Scientist: The target is a DUF1284 domain-containing protein from Bacillota.

Target sequence: MIVIKPHHLIDIMKLYGAGVEHFVPDESYQHDFYKVANHIIENLDTELQFTIYGDDICKPCNRFKDSRCSDPLDHIRGYHCKDTYNQALDSRLIDQLKLDQNAIYTPREFIEMLSRDRDIIFHVWLEEDSGLTEKRNRLFQEGLKKLRNVNGKMQERD

Starting minibinder sequence: MKKYRDLTPEQREEFNKEIDELLESIKDDPEKKNRAEDLVDLASMNEGGLFVVQVMKDENGNEVEIPLGGDPKAFLKALKKVFGR

This is the structural model for those sequences.
Amino acid sequence: MIVIKPHHLIDIMKLYGAGVEHFVPDESYQHDFYKVANHIIENLDTELQFTIYGDDICKPCNRFKDSRCSDPLDHIRGYHCKDTYNQALDSRLIDQLKLDQNAIYTPREFIEMLSRDRDIIFHVWLEEDSGLTEKRNRLFQEGLKKLRNVNGKMQERD
Amino acid sequence: MKKYRDLTPEQREEFNKEIDELLESIKDDPEKKNRAEDLVDLASMNEGGLFVVQVMKDENGNEVEIPLGGDPKAFLKALKKVFGR
Repeated sequence: MIVIKPHHLIDIMKLYGAGVEHFVPDESYQHDFYKVANHIIENLDTELQFTIYGDDICKPCNRFKDSRCSDPLDHIRGYHCKDTYNQALDSRLIDQLKLDQNAIYTPREFIEMLSRDRDIIFHVWLEEDSGLTEKRNRLFQEGLKKLRNVNGKMQERD
Repeated sequence: MKKYRDLTPEQREEFNKEIDELLESIKDDPEKKNRAEDLVDLASMNEGGLFVVQVMKDENGNEVEIPLGGDPKAFLKALKKVFGR
């Protein structure tokens, strides 16, 4: 079972849509994004539990202290700390998708939920440059499309 | 390895200037410029800790690893190798 922030799963799909299909370790911060991302892409039936705090990606990070990210933030309107900005993103995702933090999901289920909400990116990323958010959405939608295609092929083979 | 967010404001400004100069140098090739801009935007979206690598080829067919969210000097060097003159 993987404990994950919902926006991290969106980031995985965005990067997959951008053509990144093999993730590598971050030797500087030593977070586990690469492990989690590679596993999810290869196993769409893995068990997920959502959180807005420390997840399996963040906990090994050398910037993660007292169950929060210690990184500052200086380019997002109204936010000075990456931890509080990420919590806002994740809270919006939980609200928009009606996620239950006590429930178990799969990436396959999350992909289907996201497919029904075409505007989710624009309801969640509110404080960034609009051109950047449009590109985030385009790459995310491409990643979602690719993952649904893999998902459909696996179902047909069963 | 030094992340973009670990740079001083002056170092960030110098990095941004070099990106702008690269994009200006290829403005006559819109497809190339758009691809370079996509990579810069991806690196910006990954600011603050995601280290991923995209592999591209330079004009000689050699593979170049582009560190999205890694060391900004390594990113700039790789970008210039793929898109520079």

Colleague: All structures and binding effects here are computed, not measured.

Scientist: What happens to the binder with isoleucine in place of Asp6, glutamine in place of Asp38, methionine in place of Leu42 and tyrosine in place of Leu50?

Colleague: This mutant ranks lower than the start. Originally, Asp38 forms salt bridges with target Lys135 and Arg138, Leu42 meets target Ala18 and Leu139, and Leu50 meets target Asp11 and Phe33. The mutant cannot be placed reliably, and no single edit can be blamed.

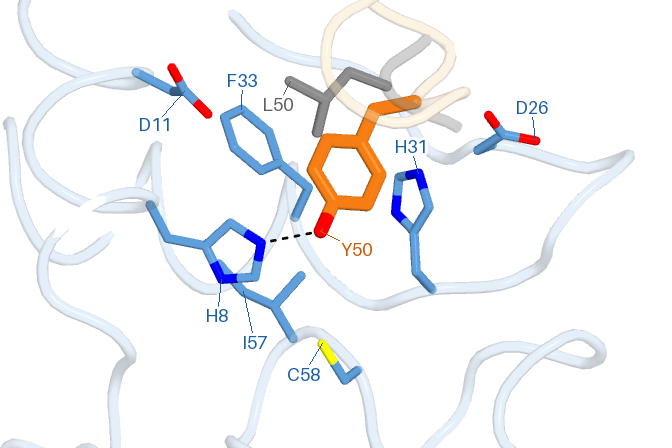
Tyrosine (orange) in place of Leu50 (gray), with target residues including Asp11, His31 and Phe33 in blue. Dashes in these pictures mark polar contacts in a single prediction; the text follows the consensus of the predictions, so the two can differ.

Scientist: And histidine in place of Lys3?

Colleague: It is predicted to be neutral, so the start stays. Lys3 rests against target Tyr29, whereas histidine finds no lasting partner, suggesting that this loop contact is dispensable.

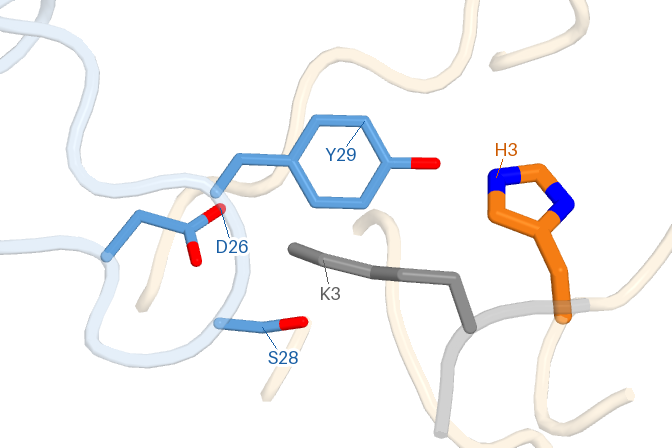
Histidine in place of Lys3, near target Ser28 and Tyr29.

Scientist: What about asparagine in place of Phe51?

Colleague: It ranks about the same and is set aside. Asparagine still lies against target Asp26 and adds backbone hydrogen bonds to Asp26 and His31, so this loop position seems not to need a ring.

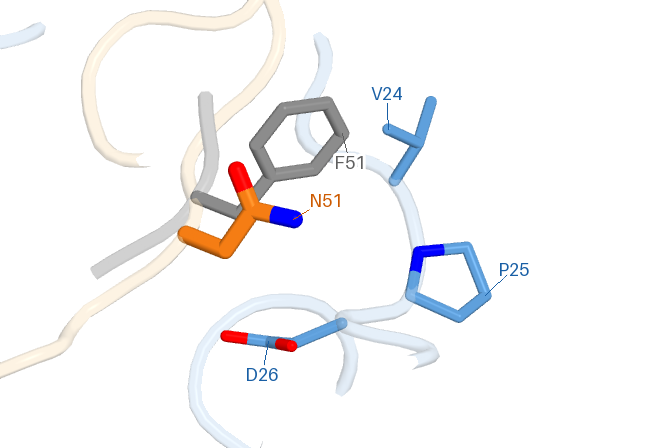
Asparagine in place of Phe51, near target Val24, Pro25 and Asp26.

Scientist: How does glutamine in place of Met45 fare?

Colleague: It gives a poorer predicted binder. From the second helix, Met45 nestles among target Lys14, Leu132, Lys135 and Arg136. The mutant has no dependable model, but a polar amide probably suits that leucine and the hydrocarbon stems of the basic residues less well.

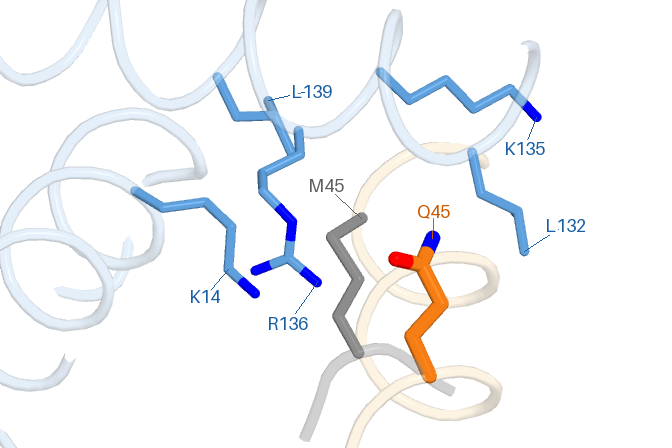
Glutamine in place of Met45, near target Lys14, Leu132, Lys135 and Arg136.

Scientist: And glycine in place of Gln54?

Colleague: That is a large predicted gain, making it the running best. Gln54, in the first strand, only grazes target Ala18. With glycine the binder shifts: Val53 forms a backbone hydrogen bond with target Val24, and Arg35 bonds to the backbone of target Ala18. Removing the side chain may let the strand settle closer.

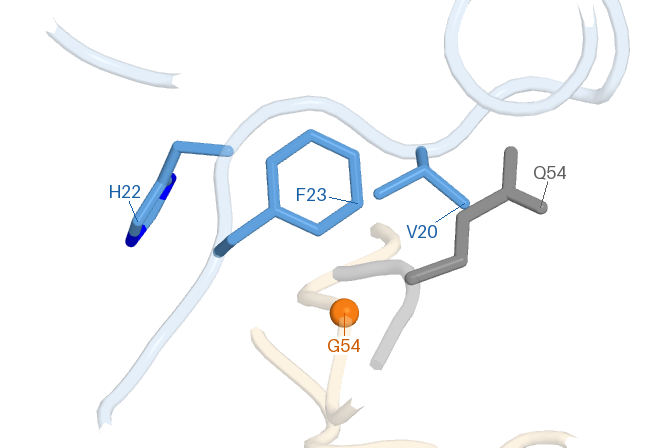
Glycine in place of Gln54, near target Val20, His22 and Phe23, with the old binder laid onto the new pose.

Scientist: What about asparagine in place of Asp41, phenylalanine in place of Leu42, alanine in place of Leu50 and valine in place of Leu68?

Colleague: Together they are predicted to be neutral, and none is kept. Asn41 loses the salt bridge to target Lys135, Phe42 trades target Ala18 and Leu139 for Asp11, and Ala50 leaves target His31 and Phe33 for Tyr29 and Asp71. Val68 settles on target Leu15. Gains and losses may cancel.

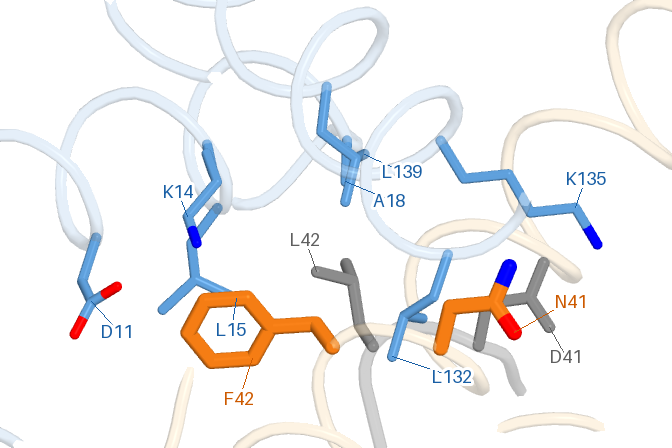
Phenylalanine in place of Leu42 and asparagine in place of Asp41, near target Asp11, Leu15 and Lys135.

Scientist: And alanine in place of Gly54?

Colleague: The ranking hardly moves, and glycine stays. The methyl group fits against target Val20 and Phe23, which glycine only brushes, while Arg35 loses target Ala18. Smallness seems to matter more than glycine itself.

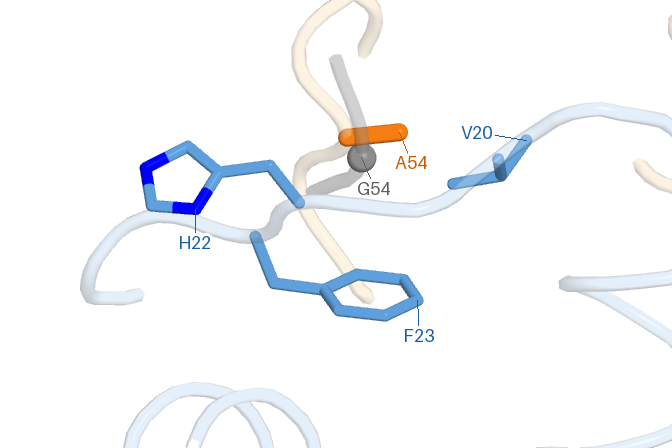
Alanine in place of Gly54, near target Val20, His22 and Phe23.

Scientist: What does tyrosine in place of Leu42 do?

Colleague: This mutant is predicted to bind far more tightly and becomes the running best. Leucine touches target Lys14, Leu15, Ala18 and Leu139; tyrosine keeps Leu15 and reaches Asp11. Along the same helix, Asp38 and Asp41 leave target Arg138 and Lys135 for salt bridges with Lys14. The polar-tipped ring may suit this mixed surface, though the rearranged charges could also contribute.

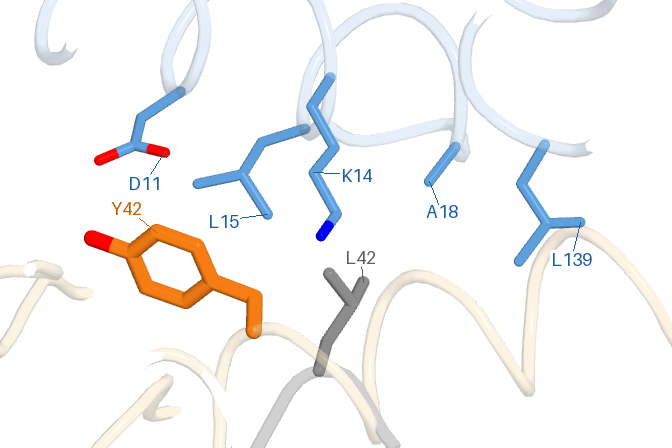
Tyrosine in place of Leu42, near target Asp11, Lys14 and Leu15.

Scientist: And serine in place of Gly48?

Colleague: It ranks lower. Serine keeps glycine's backbone hydrogen bond to target Asn86 and adds contacts with His7, Tyr85 and Trp125. However, Asp38 and Asp41 lose target Lys14, and Tyr42 loses target Asp11, which may outweigh the additions.

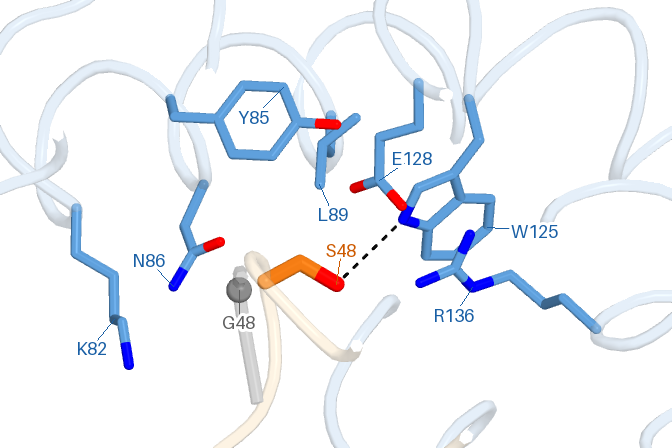
Serine in place of Gly48, near target Tyr85, Asn86 and Trp125.

Scientist: How about leucine in place of Met56?

Colleague: That is a predicted loss. Methionine, on the first strand, covers target Gly19 and Val20, while leucine reaches only Val20. The helix contacts with target Lys14 and Asp11 vanish again, so the cost may be partly indirect.

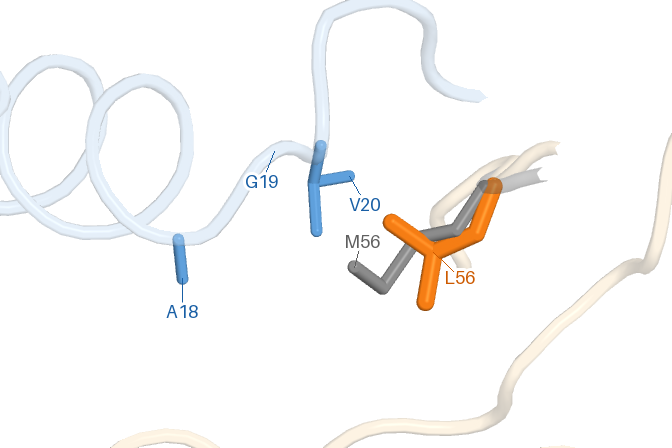
Leucine in place of Met56, near target Gly19 and Val20.

Scientist: And threonine in place of Asp41?

Colleague: It is predicted to bind far more weakly. Asp41 pairs with target Lys14 and Arg136, while uncharged threonine holds nothing consistently. The charge seems important in this setting, although asparagine is tolerated in the earlier combination, before those bridges form.

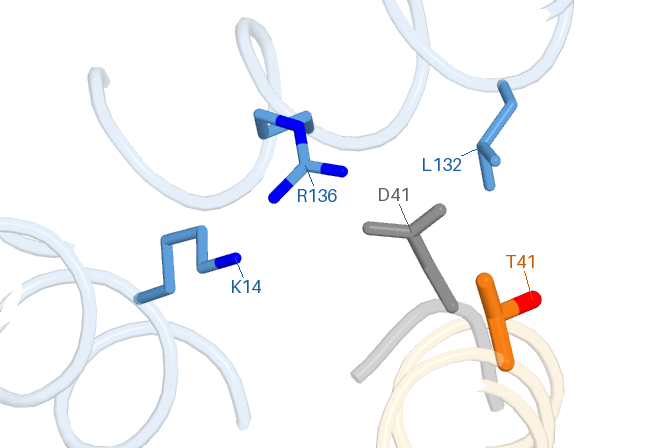
Threonine in place of Asp41, near target Lys14, Leu132 and Arg136.

Scientist: What about valine in place of Tyr42, arginine in place of Ser44, serine in place of Gly48 and valine in place of Met56?

Colleague: This is a better predicted binder, and all four edits enter the running best. Val42 meets target Leu15 and Ala18, and Arg44 reaches target Leu132, where Ser44 has no stable partner. Ser48 lies against target Ile76 and Tyr85 and hydrogen-bonds to Glu128, while Val56 retains target Val20. No edit can take the credit, and since Ser48 alone ranks lower, context evidently matters.

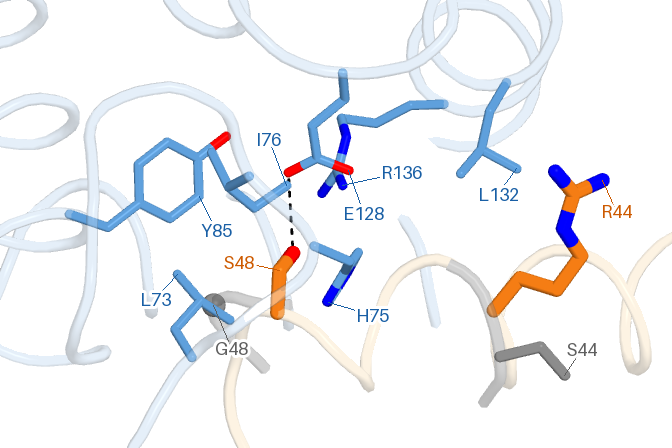
Serine in place of Gly48 and arginine in place of Ser44, near target Ile76, Tyr85, Glu128 and Leu132.

Scientist: And serine in place of Arg5, methionine in place of Leu50, alanine in place of Gly54 and glutamine in place of Val55?

Colleague: Predicted binding is essentially unchanged, so the running best stands. Ser5 hydrogen-bonds to target Asp74, Met50 adds target Ile57 to leucine's partners, and Ala54 meets target Val20. Gln55 keeps backbone pairing with target His22 but loses it with Glu21, and Lys3 loses its bridge to target Asp71, perhaps offsetting the additions.

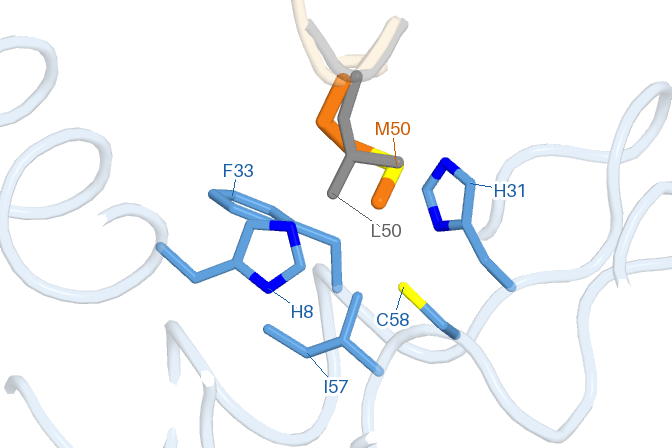
Methionine in place of Leu50, near target His8, His31, Phe33 and Ile57.

Scientist: How about arginine in place of Glu31, tyrosine in place of Val52, methionine in place of Val53 and valine in place of Leu68?

Colleague: The combination ranks far lower. Val52 sits among target Leu15, Phe23 and Phe33; tyrosine loses Phe23 and hydrogen-bonds to Asp11. Met53 preserves the pairing with target Val24, Val68 meets target Leu15, and Arg31 has no lasting contact. Asn46 also loses its hydrogen bond to target Lys14. Tyrosine may be too bulky here, but its effect is not isolated.

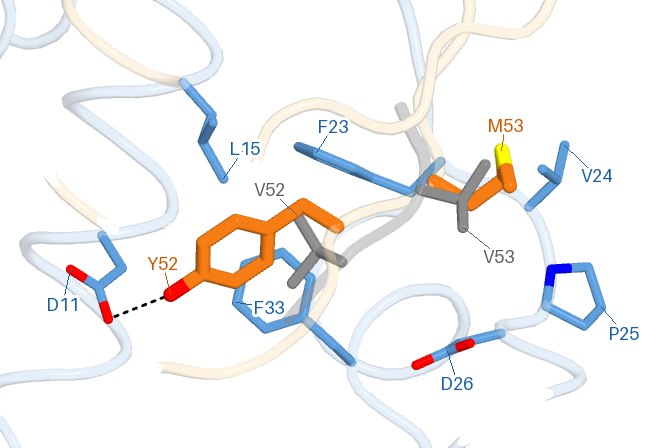
Tyrosine in place of Val52 and methionine in place of Val53, near target Leu15, Phe23, Val24 and Phe33.

Scientist: And threonine in place of Val52?

Colleague: It is predicted to be deleterious. Threonine keeps target Phe33 but loses Leu15 and Phe23. Its shape resembles valine's, so the likely cause is a hydroxyl replacing a methyl in a hydrophobic patch.

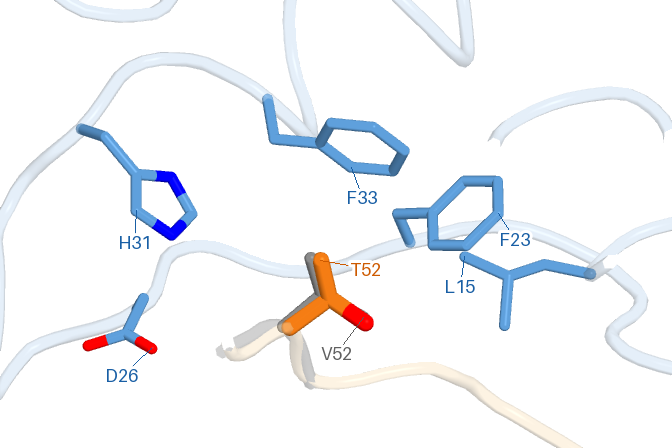
Threonine in place of Val52, near target Leu15, Phe23 and Phe33.

Scientist: What does aspartate in place of Glu47 do?

Colleague: It makes a poorer predicted binder. Glu47, late in the second helix, only skims target Leu73, His75 and Lys82, and the shorter aspartate skims just His75. Lys3 loses target Asp71 and Arg44 loses target Leu132, but the local contacts explain little.

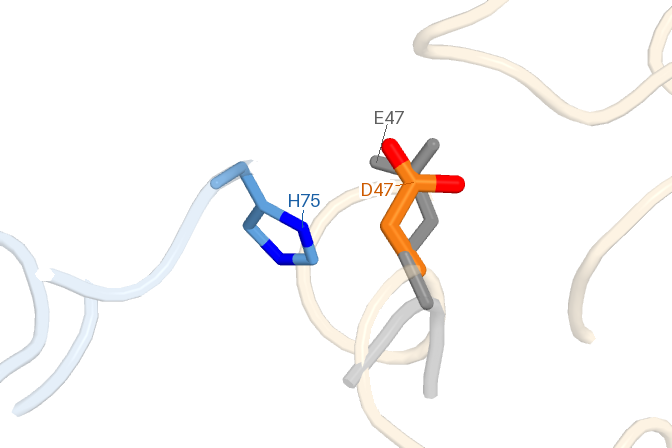
Aspartate in place of Glu47, near target His75.

Scientist: And leucine in place of Ser48?

Colleague: This mutant is predicted to bind more weakly. Leucine touches target Ile76 and Glu128 but loses Tyr85 and the hydrogen bond to Glu128. A large nonpolar side chain probably fits this partly polar site poorly.

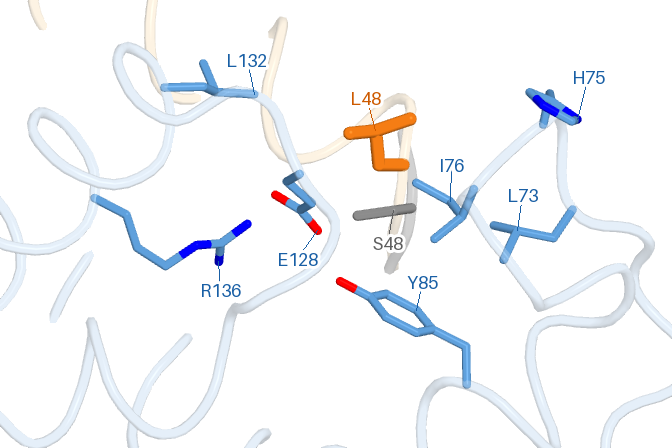
Leucine in place of Ser48, near target Ile76, Tyr85 and Glu128.

Scientist: What about histidine in place of Glu47?

Colleague: That is a predicted loss. Histidine gives up glutamate's light contacts, and Lys3 and Arg44 again lose their hold on target Asp71 and Leu132. Glutamate's length and charge may both help, though the contacts leave the reason unclear.

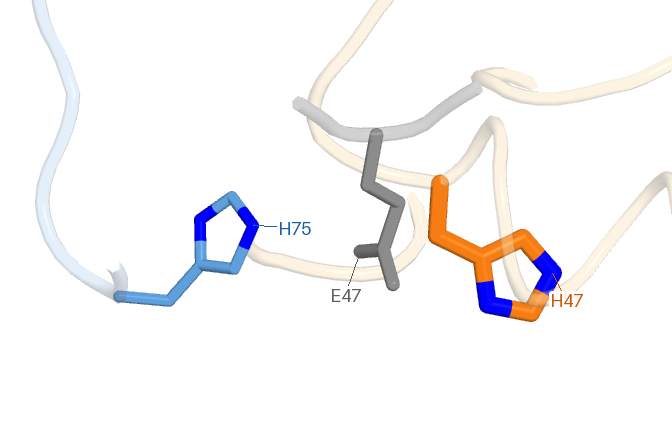
Histidine in place of Glu47, near target His75.

Scientist: Which design is best overall?

Colleague: The one carrying Val42, Arg44, Ser48, Gly54 and Val56. It ranks far higher than the start, and its interface is modelled with confidence.

Final sequence: MKKYRDLTPEQREEFNKEIDELLESIKDDPEKKNRAEDLVDVARMNESGLFVVGVVKDENGNEVEIPLGGDPKAFLKALKKVFGR

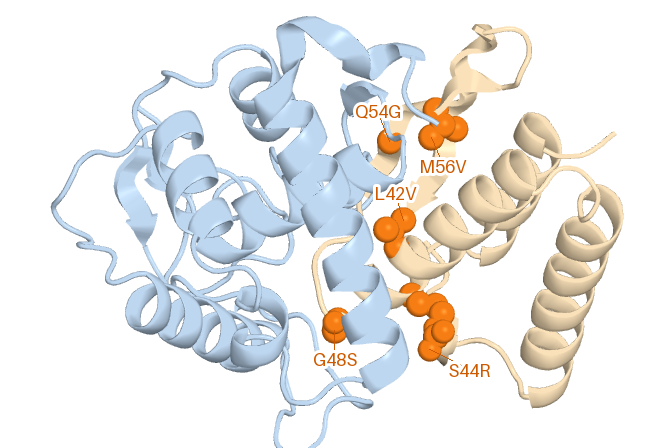
The final complex, with the target pale blue, the binder pale orange and side chains that differ from the start as orange spheres.

Scientist: What does this target want from a binder?

Colleague: The predictions favor a helix and a strand acting together. On the helix, they favor acidic Asp38 and Asp41 facing the target's basic residues, and nonpolar Met45 beside target Leu132. Position 42 should cover target Leu15, with tyrosine or, alongside its accompanying edits, valine. Glutamate is preferred at 47, and a small residue at 48, with the choice of glycine or serine depending on context.

The strand should pair its backbone with target Glu21, His22 and Val24, keeping glycine or alanine at 54 and compact, hydrophobic Val52 against target Leu15, Phe23 and Phe33. The predictions disfavor polar replacements at 45 and 52, threonine at 41, glutamine at 54, and leucine at 48 or 56.